# Mutating a helical minibinder against a Pseudomonas DUF3077 protein

The starting design is an 87-residue minibinder that rests its first and third helices against the target, a DUF3077 domain-containing protein from an unclassified Pseudomonas.

Target sequence: MKQLPPEIASKNVTHGELFELFSPLEDAIVKLTSAALDLAVVHRNHSDDEQIQALGESAFEELKGVIELLKTYGDTKGRILLNAGAQKNE

Starting binder: MSEEEKEEAKKWIEDLKEILIEFAEKVGDPEITEAVEEVVEEADEVEEEIEEDEDDDDEEILYKLLLLILKVNRIDRKYMVVVARRQ

On binder helix 3, L62, L66, I69 and L70 cover a largely nonpolar target surface that includes V30, F60 and I67, with salt bridges on either side. Helix 1 follows the target from K64 to N89. All structures and binding changes here come from a computational model, with nothing measured.

Each candidate is made from, and compared with, the best binder so far: the working design.

## L66->W and R86->Q

Binder L66 sits against target V30, T33 and S34, while R86 only grazes target K88. In this variant, the predicted interaction is weakened. No reliable pose emerges, so the new contacts are unknown, though tryptophan may be too bulky for the middle of the interface.

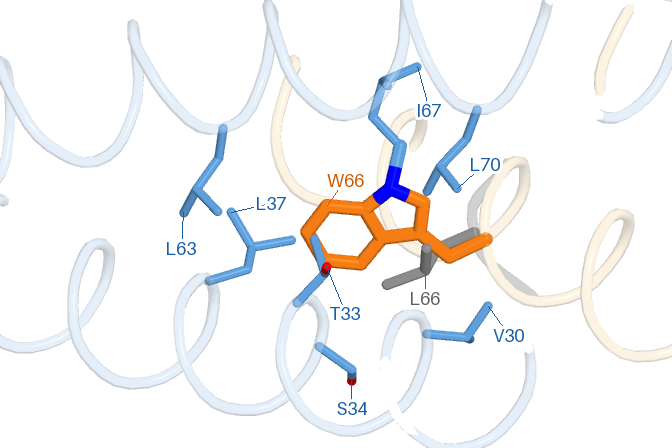
L66->W near target V30, T33 and S34, with the old side chain gray, the new one orange and target residues blue. Throughout, dashed lines are the polar contacts of just the one model drawn; some don't hold up in repeat predictions, and the text doesn't count them.

## W12->D and G28->N

Binder W12 lies against target K71, hydrogen bonding to its backbone and to D75, and loop residue G28 brushes target N89. This form is predicted to grip less tightly, and its placement is uncertain. Aspartate would give up the broad ring surface and could repel target D75.

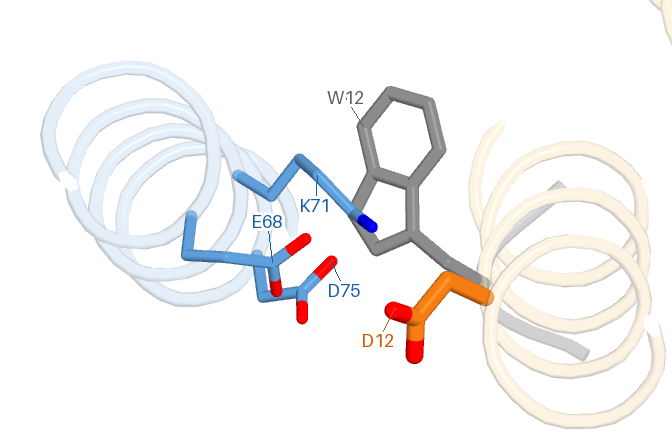
W12->D laid onto the earlier pose, beside target E68, K71 and D75.

## K26->L and Y79->A

Binder K26 touches target A86 and makes a backbone hydrogen bond to N89; Y79 meets target A84. The bottom line is poorer predicted binding, with no dependable pose. Losing the tyrosine ring is a plausible cost, but the two mutations cannot be separated.

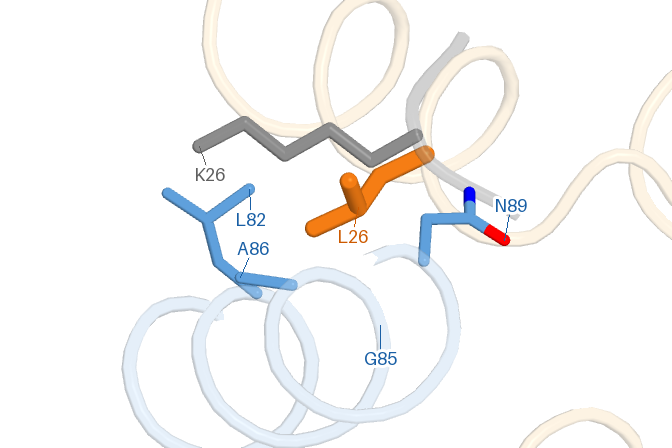
K26->L laid onto the earlier pose, near target L82, A86 and N89.

## E59->T and L66->Q

Binder E59 touches target V41 and F60, pairs with R44 and hydrogen bonds to N45. Binder L66 covers the patch around target V30. The computed call is worse, and the geometry is unresolved. Threonine cannot keep the salt bridge, and glutamine may bury an amide without a partner.

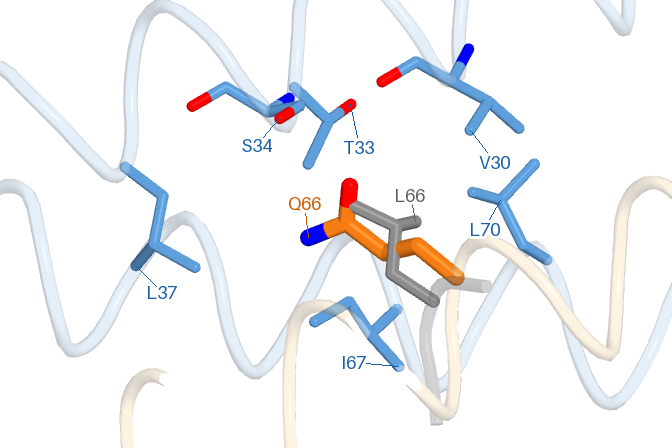
L66->Q among target V30, T33, S34 and I67.

## E5->L and D76->S

Binder E5 forms a salt bridge with target K64. Binder D76 forms one with target K77, touches L81 and sits near the like-charged E26. With these mutations, the modelled interaction is weakened. There is no trustworthy pose, but losing the charge pairs probably outweighs any relief from repulsion.

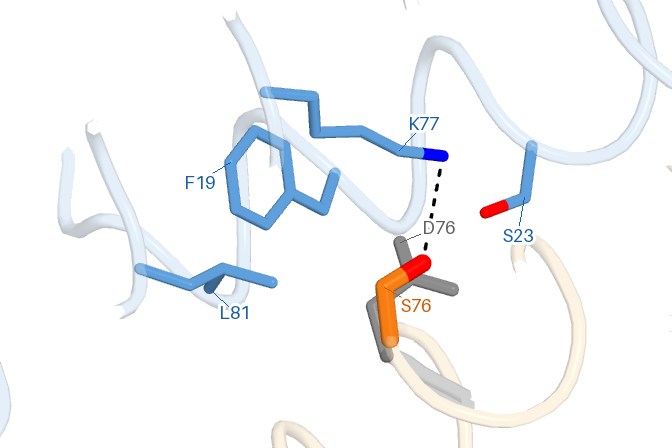
D76->S beside target K77 and L81.

## K26->I and N73->F

Binder K26 contacts target A86 and N89, while N73 rests on target E26 and makes a backbone hydrogen bond to K77. This form is predicted to grip more tightly and becomes the working design.

I26 now leans on target L82, and F73 spreads across target E26, V30 and Y73. The added nonpolar packing likely pays for the lost hydrogen bonds, including that from binder W12 to target D75. Either mutation could contribute.

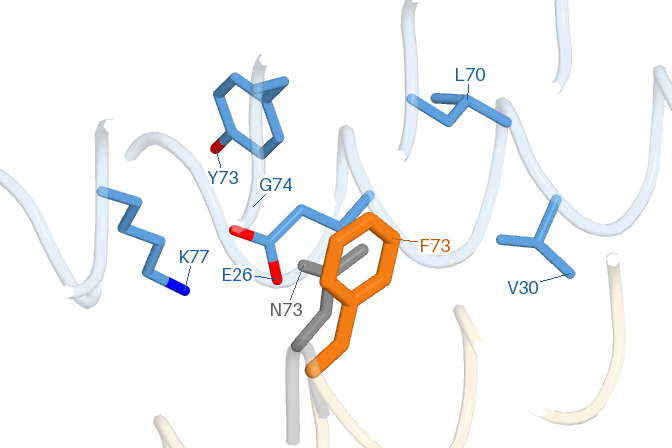
N73->F with target E26, V30, Y73 and K77.

## E59->Y and L66->I

Binder E59 pairs with target R44, and L66 now reaches target I67 as well as V30, T33 and S34. The upshot is much poorer predicted binding, without a settled pose. Tyrosine removes the charge, and isoleucine, which branches closer to the backbone than leucine, may fit this helix less well.

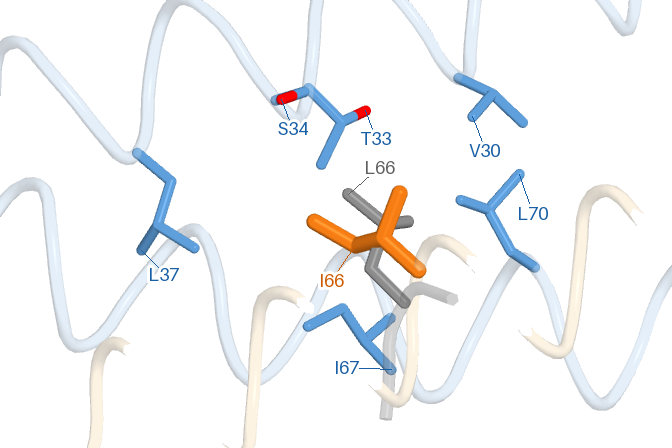
L66->I facing target V30, T33, S34 and I67.

## V39->T, Y63->K and F73->N

Binder V39, on helix 2, has no lasting target contact. Y63 touches target L37 and hydrogen bonds to D38, and F73 covers target E26, V30 and Y73. The predicted call is no real difference, so the working design stays.

The pose shifts, with K63 forming a salt bridge to target D38 and N73 hydrogen bonding to target S23 and K77. T39 remains uninvolved. The new polar contacts may offset the missing ring.

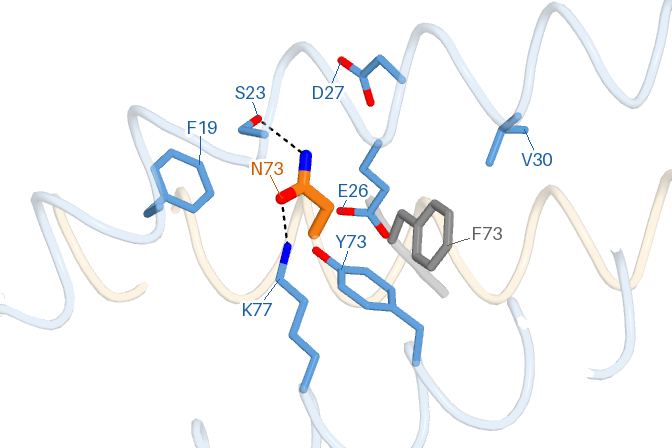
F73->N near target S23, E26 and K77.

## D58->E and I69->M

Binder D58 pairs with target R44 and K64 and touches F60; I69 nestles against target I67 and L70. In this variant, the predicted interaction is greatly weakened. Its contacts cannot be assigned. Both mutations keep the general chemistry but lengthen the side chain, so crowding is one possibility.

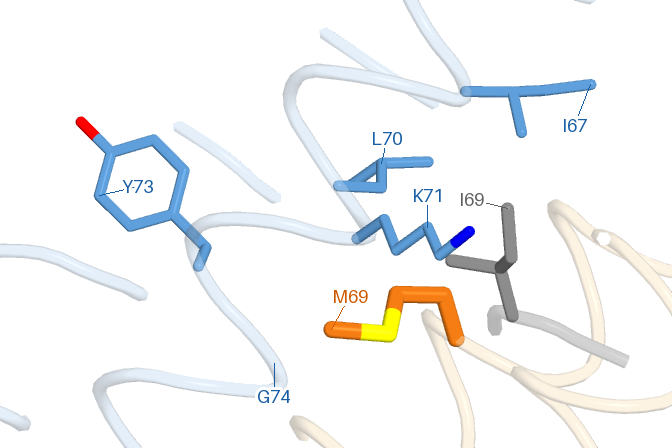
I69->M beside target I67, L70 and K71.

## L66->K and D76->S

Binder L66 lies between target V30 and I67, and D76 holds target K77 and L81. This form is expected to grip far less tightly, and no clear binding mode appears. Burying lysine's charge among nonpolar residues could be costly, as could dropping the salt bridge.

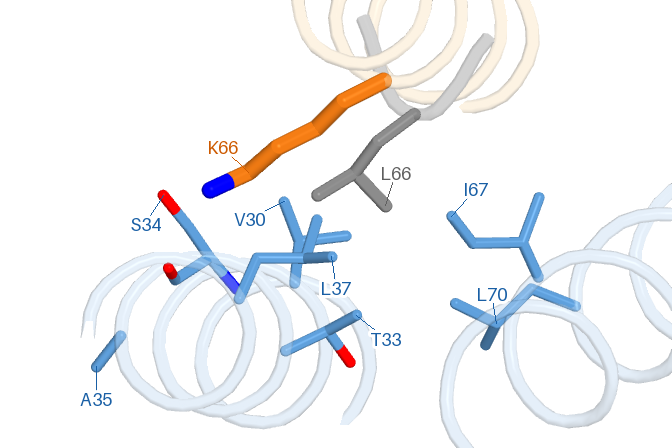
L66->K laid onto the earlier pose, among target V30, S34 and I67.

## D44->E and F73->N

Binder D44, on helix 2, makes no regular contact, while F73 lies across target E26, V30 and Y73. The net result is poorer predicted binding.

Of those target partners, N73 keeps only E26, and binder E44 gains none. That points to the lost ring as the likelier cause, and suggests that K63 was compensating when F73->N appeared earlier.

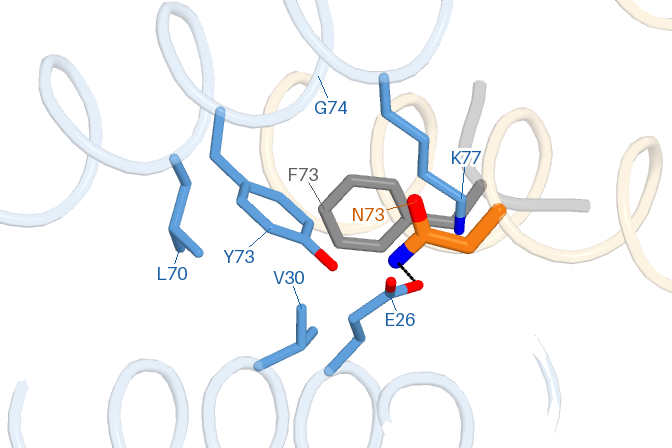
F73->N with target E26, V30 and Y73.

## F23->M and Y63->K

Binder F23 rests on target G78 and L82, and Y63 contacts target L37 and D38. The computed call is far better, and both mutations carry forward.

M23 keeps the old contacts and adds target L81. K63 still lies along target L37, but now forms a salt bridge with D38 and a hydrogen bond to S34. Lysine seems well suited, offering a hydrocarbon stem to the leucine and a positive tip to the aspartate. Flexible methionine may also help helix 1 settle, since binder I19 and E22 both gain contact with target L82. Neither mutation is tested alone.

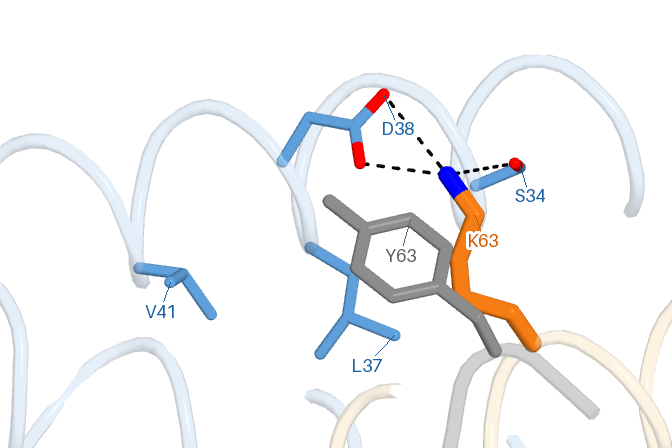
Y63->K beside target S34, L37, D38 and V41.

## A9->H, D15->N and V83->L

Binder A9 scarcely reaches target K71, D15 has no stable partner, and V83 touches target G85 and K88. In this variant, the predicted interaction is strengthened, and all three mutations join the working design.

H9 hydrogen bonds to target K71 and N15 to target D75, while L83 keeps target G85. The gain may come from the new polar contacts on helix 1, where a neutral amide should suit target D75 better than another acid.

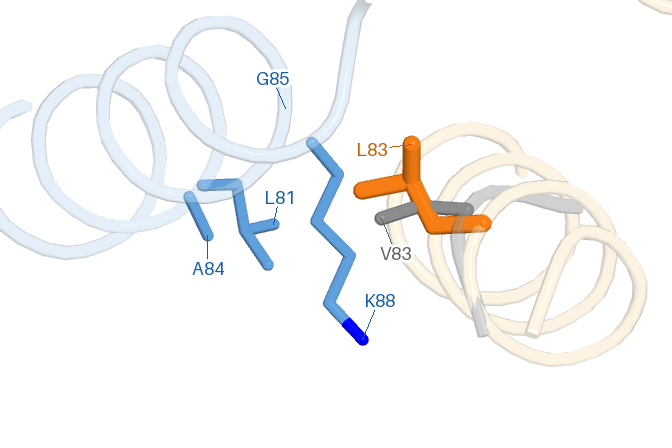
V83->L near target A84, G85 and K88.

## I19->W, L66->S and D76->E

Binder I19 touches target G78 and L82, L66 fills the patch around target V30, and D76 pairs with target K77. This form is predicted to grip about as tightly and is not kept.

W19 adds target G74, E76 preserves the salt bridge, and S66 only skims target V30. Gains elsewhere may balance the lost leucine packing. A small, neutral serine may also be easier to accommodate than the earlier replacements at 66.

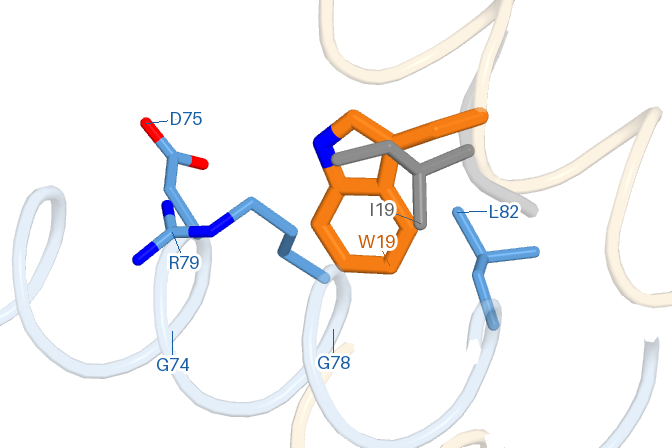
I19->W against target G74, G78 and L82.

## I19->T, K63->F and L66->K

Binder I19 meets target G78 and L82, K63 engages target L37 and D38, and L66 spans target V30 and I67. The bottom line is much poorer predicted binding. With no credible pose, all three are suspects: threonine offers less packing, phenylalanine cannot form the salt bridge, and lysine brings charge into a nonpolar patch.

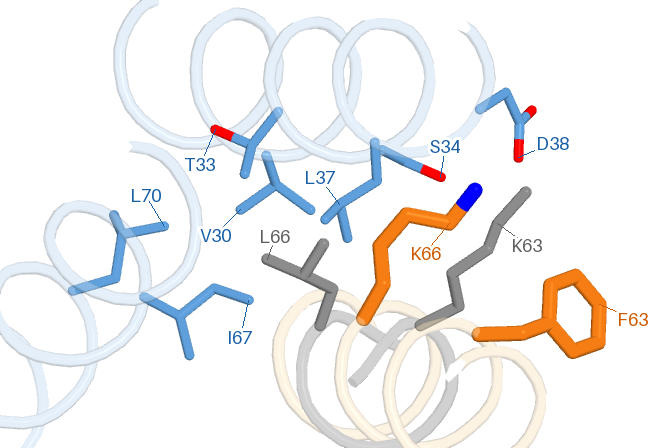
L66->K and K63->F laid onto the earlier pose, near target V30, L37, D38 and I67.

## E22->Q and Y79->F

Binder E22 leans on target L82, while Y79 now lies against target L81 and hydrogen bonds to its backbone. The predicted call is far worse, with the placement left in doubt. Removing the tyrosine hydroxyl may break that hydrogen bond, but the known contacts do not fully explain so large a drop.

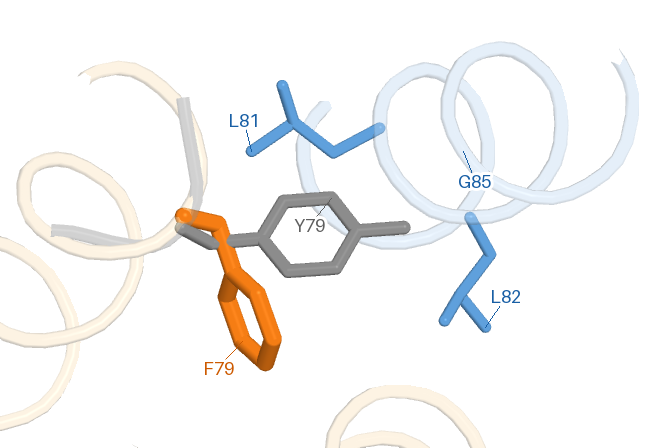
Y79->F laid onto the earlier pose, beside target L81, L82 and G85.

## D53->A and V82->A

Neither binder D53, in a loop, nor V82, on helix 3, contacts the target consistently. In this variant, the modelled interaction is preserved, and the working design is unchanged. The alanines also stay out of the interface, which probably explains the tolerance.

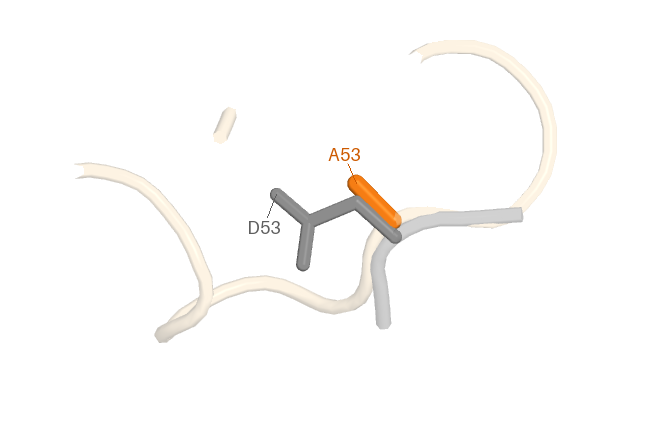
D53->A, with no target residue close enough to draw.

## E59->P and F73->L

Binder E59 now touches target V41 and sits near the like-charged D38, having lost its bridge to R44. Binder F73 covers target E26, V30 and Y73. This form is expected to grip about as tightly and is not adopted.

P59 retains target V41, and L73 retains target E26 and Y73, although binder D76 loses its salt bridge. Proline is probably tolerated because it falls near the start of the helix, and leucine appears to supply much of the ring's packing.

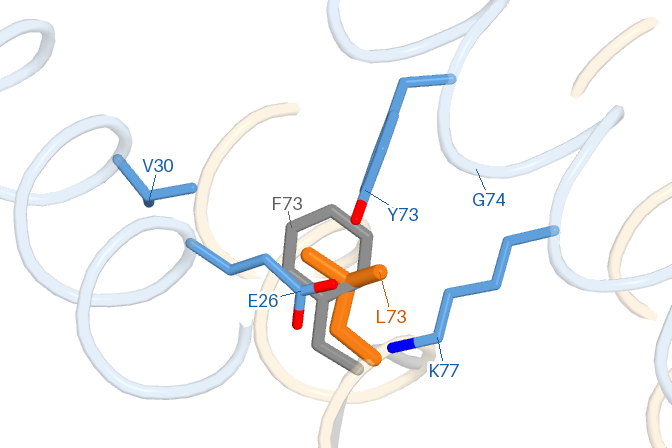
F73->L near target E26, V30 and Y73.

## The resulting design and what the target wants

The best design overall carries A9->H, D15->N, F23->M, K26->I, Y63->K, N73->F and V83->L, and is predicted to bind far better than the start, with a confidently modelled interface.

Final binder: MSEEEKEEHKKWIENLKEILIEMAEIVGDPEITEAVEEVVEEADEVEEEIEEDEDDDDEEILKKLLLLILKVFRIDRKYMVVLARRQ

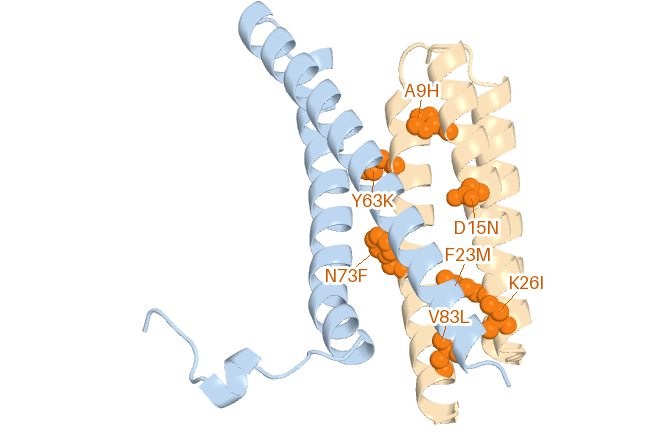
The final complex, with the target pale blue, the binder pale orange and side chains that differ from the start as orange spheres.

Because the mutations come in groups, preferences at single positions are inferences. The predictions favor a nonpolar stripe on binder helix 3, made of L62, L66, I69 and L70, with phenylalanine or perhaps leucine at 73. On helix 1, they favor hydrophobic side chains at 19, 23 and 26, gathered around target L82.

Around that core, they favor matched polar partners: lysine at 63 for target D38, acids at 5 and 76 for target K64 and K77, and hydrogen-bonding residues at 9 and 15 for target K71 and D75. Binder W12 and Y79, which both pack and hydrogen bond, look worth keeping.

The predictions disfavor candidates that put charge or bulk at 66, lengthen 58 and 69 together, or strip those aromatic residues of their rings or polar groups. Alanines at 53 and 82, outside the interface, bring no predicted gain.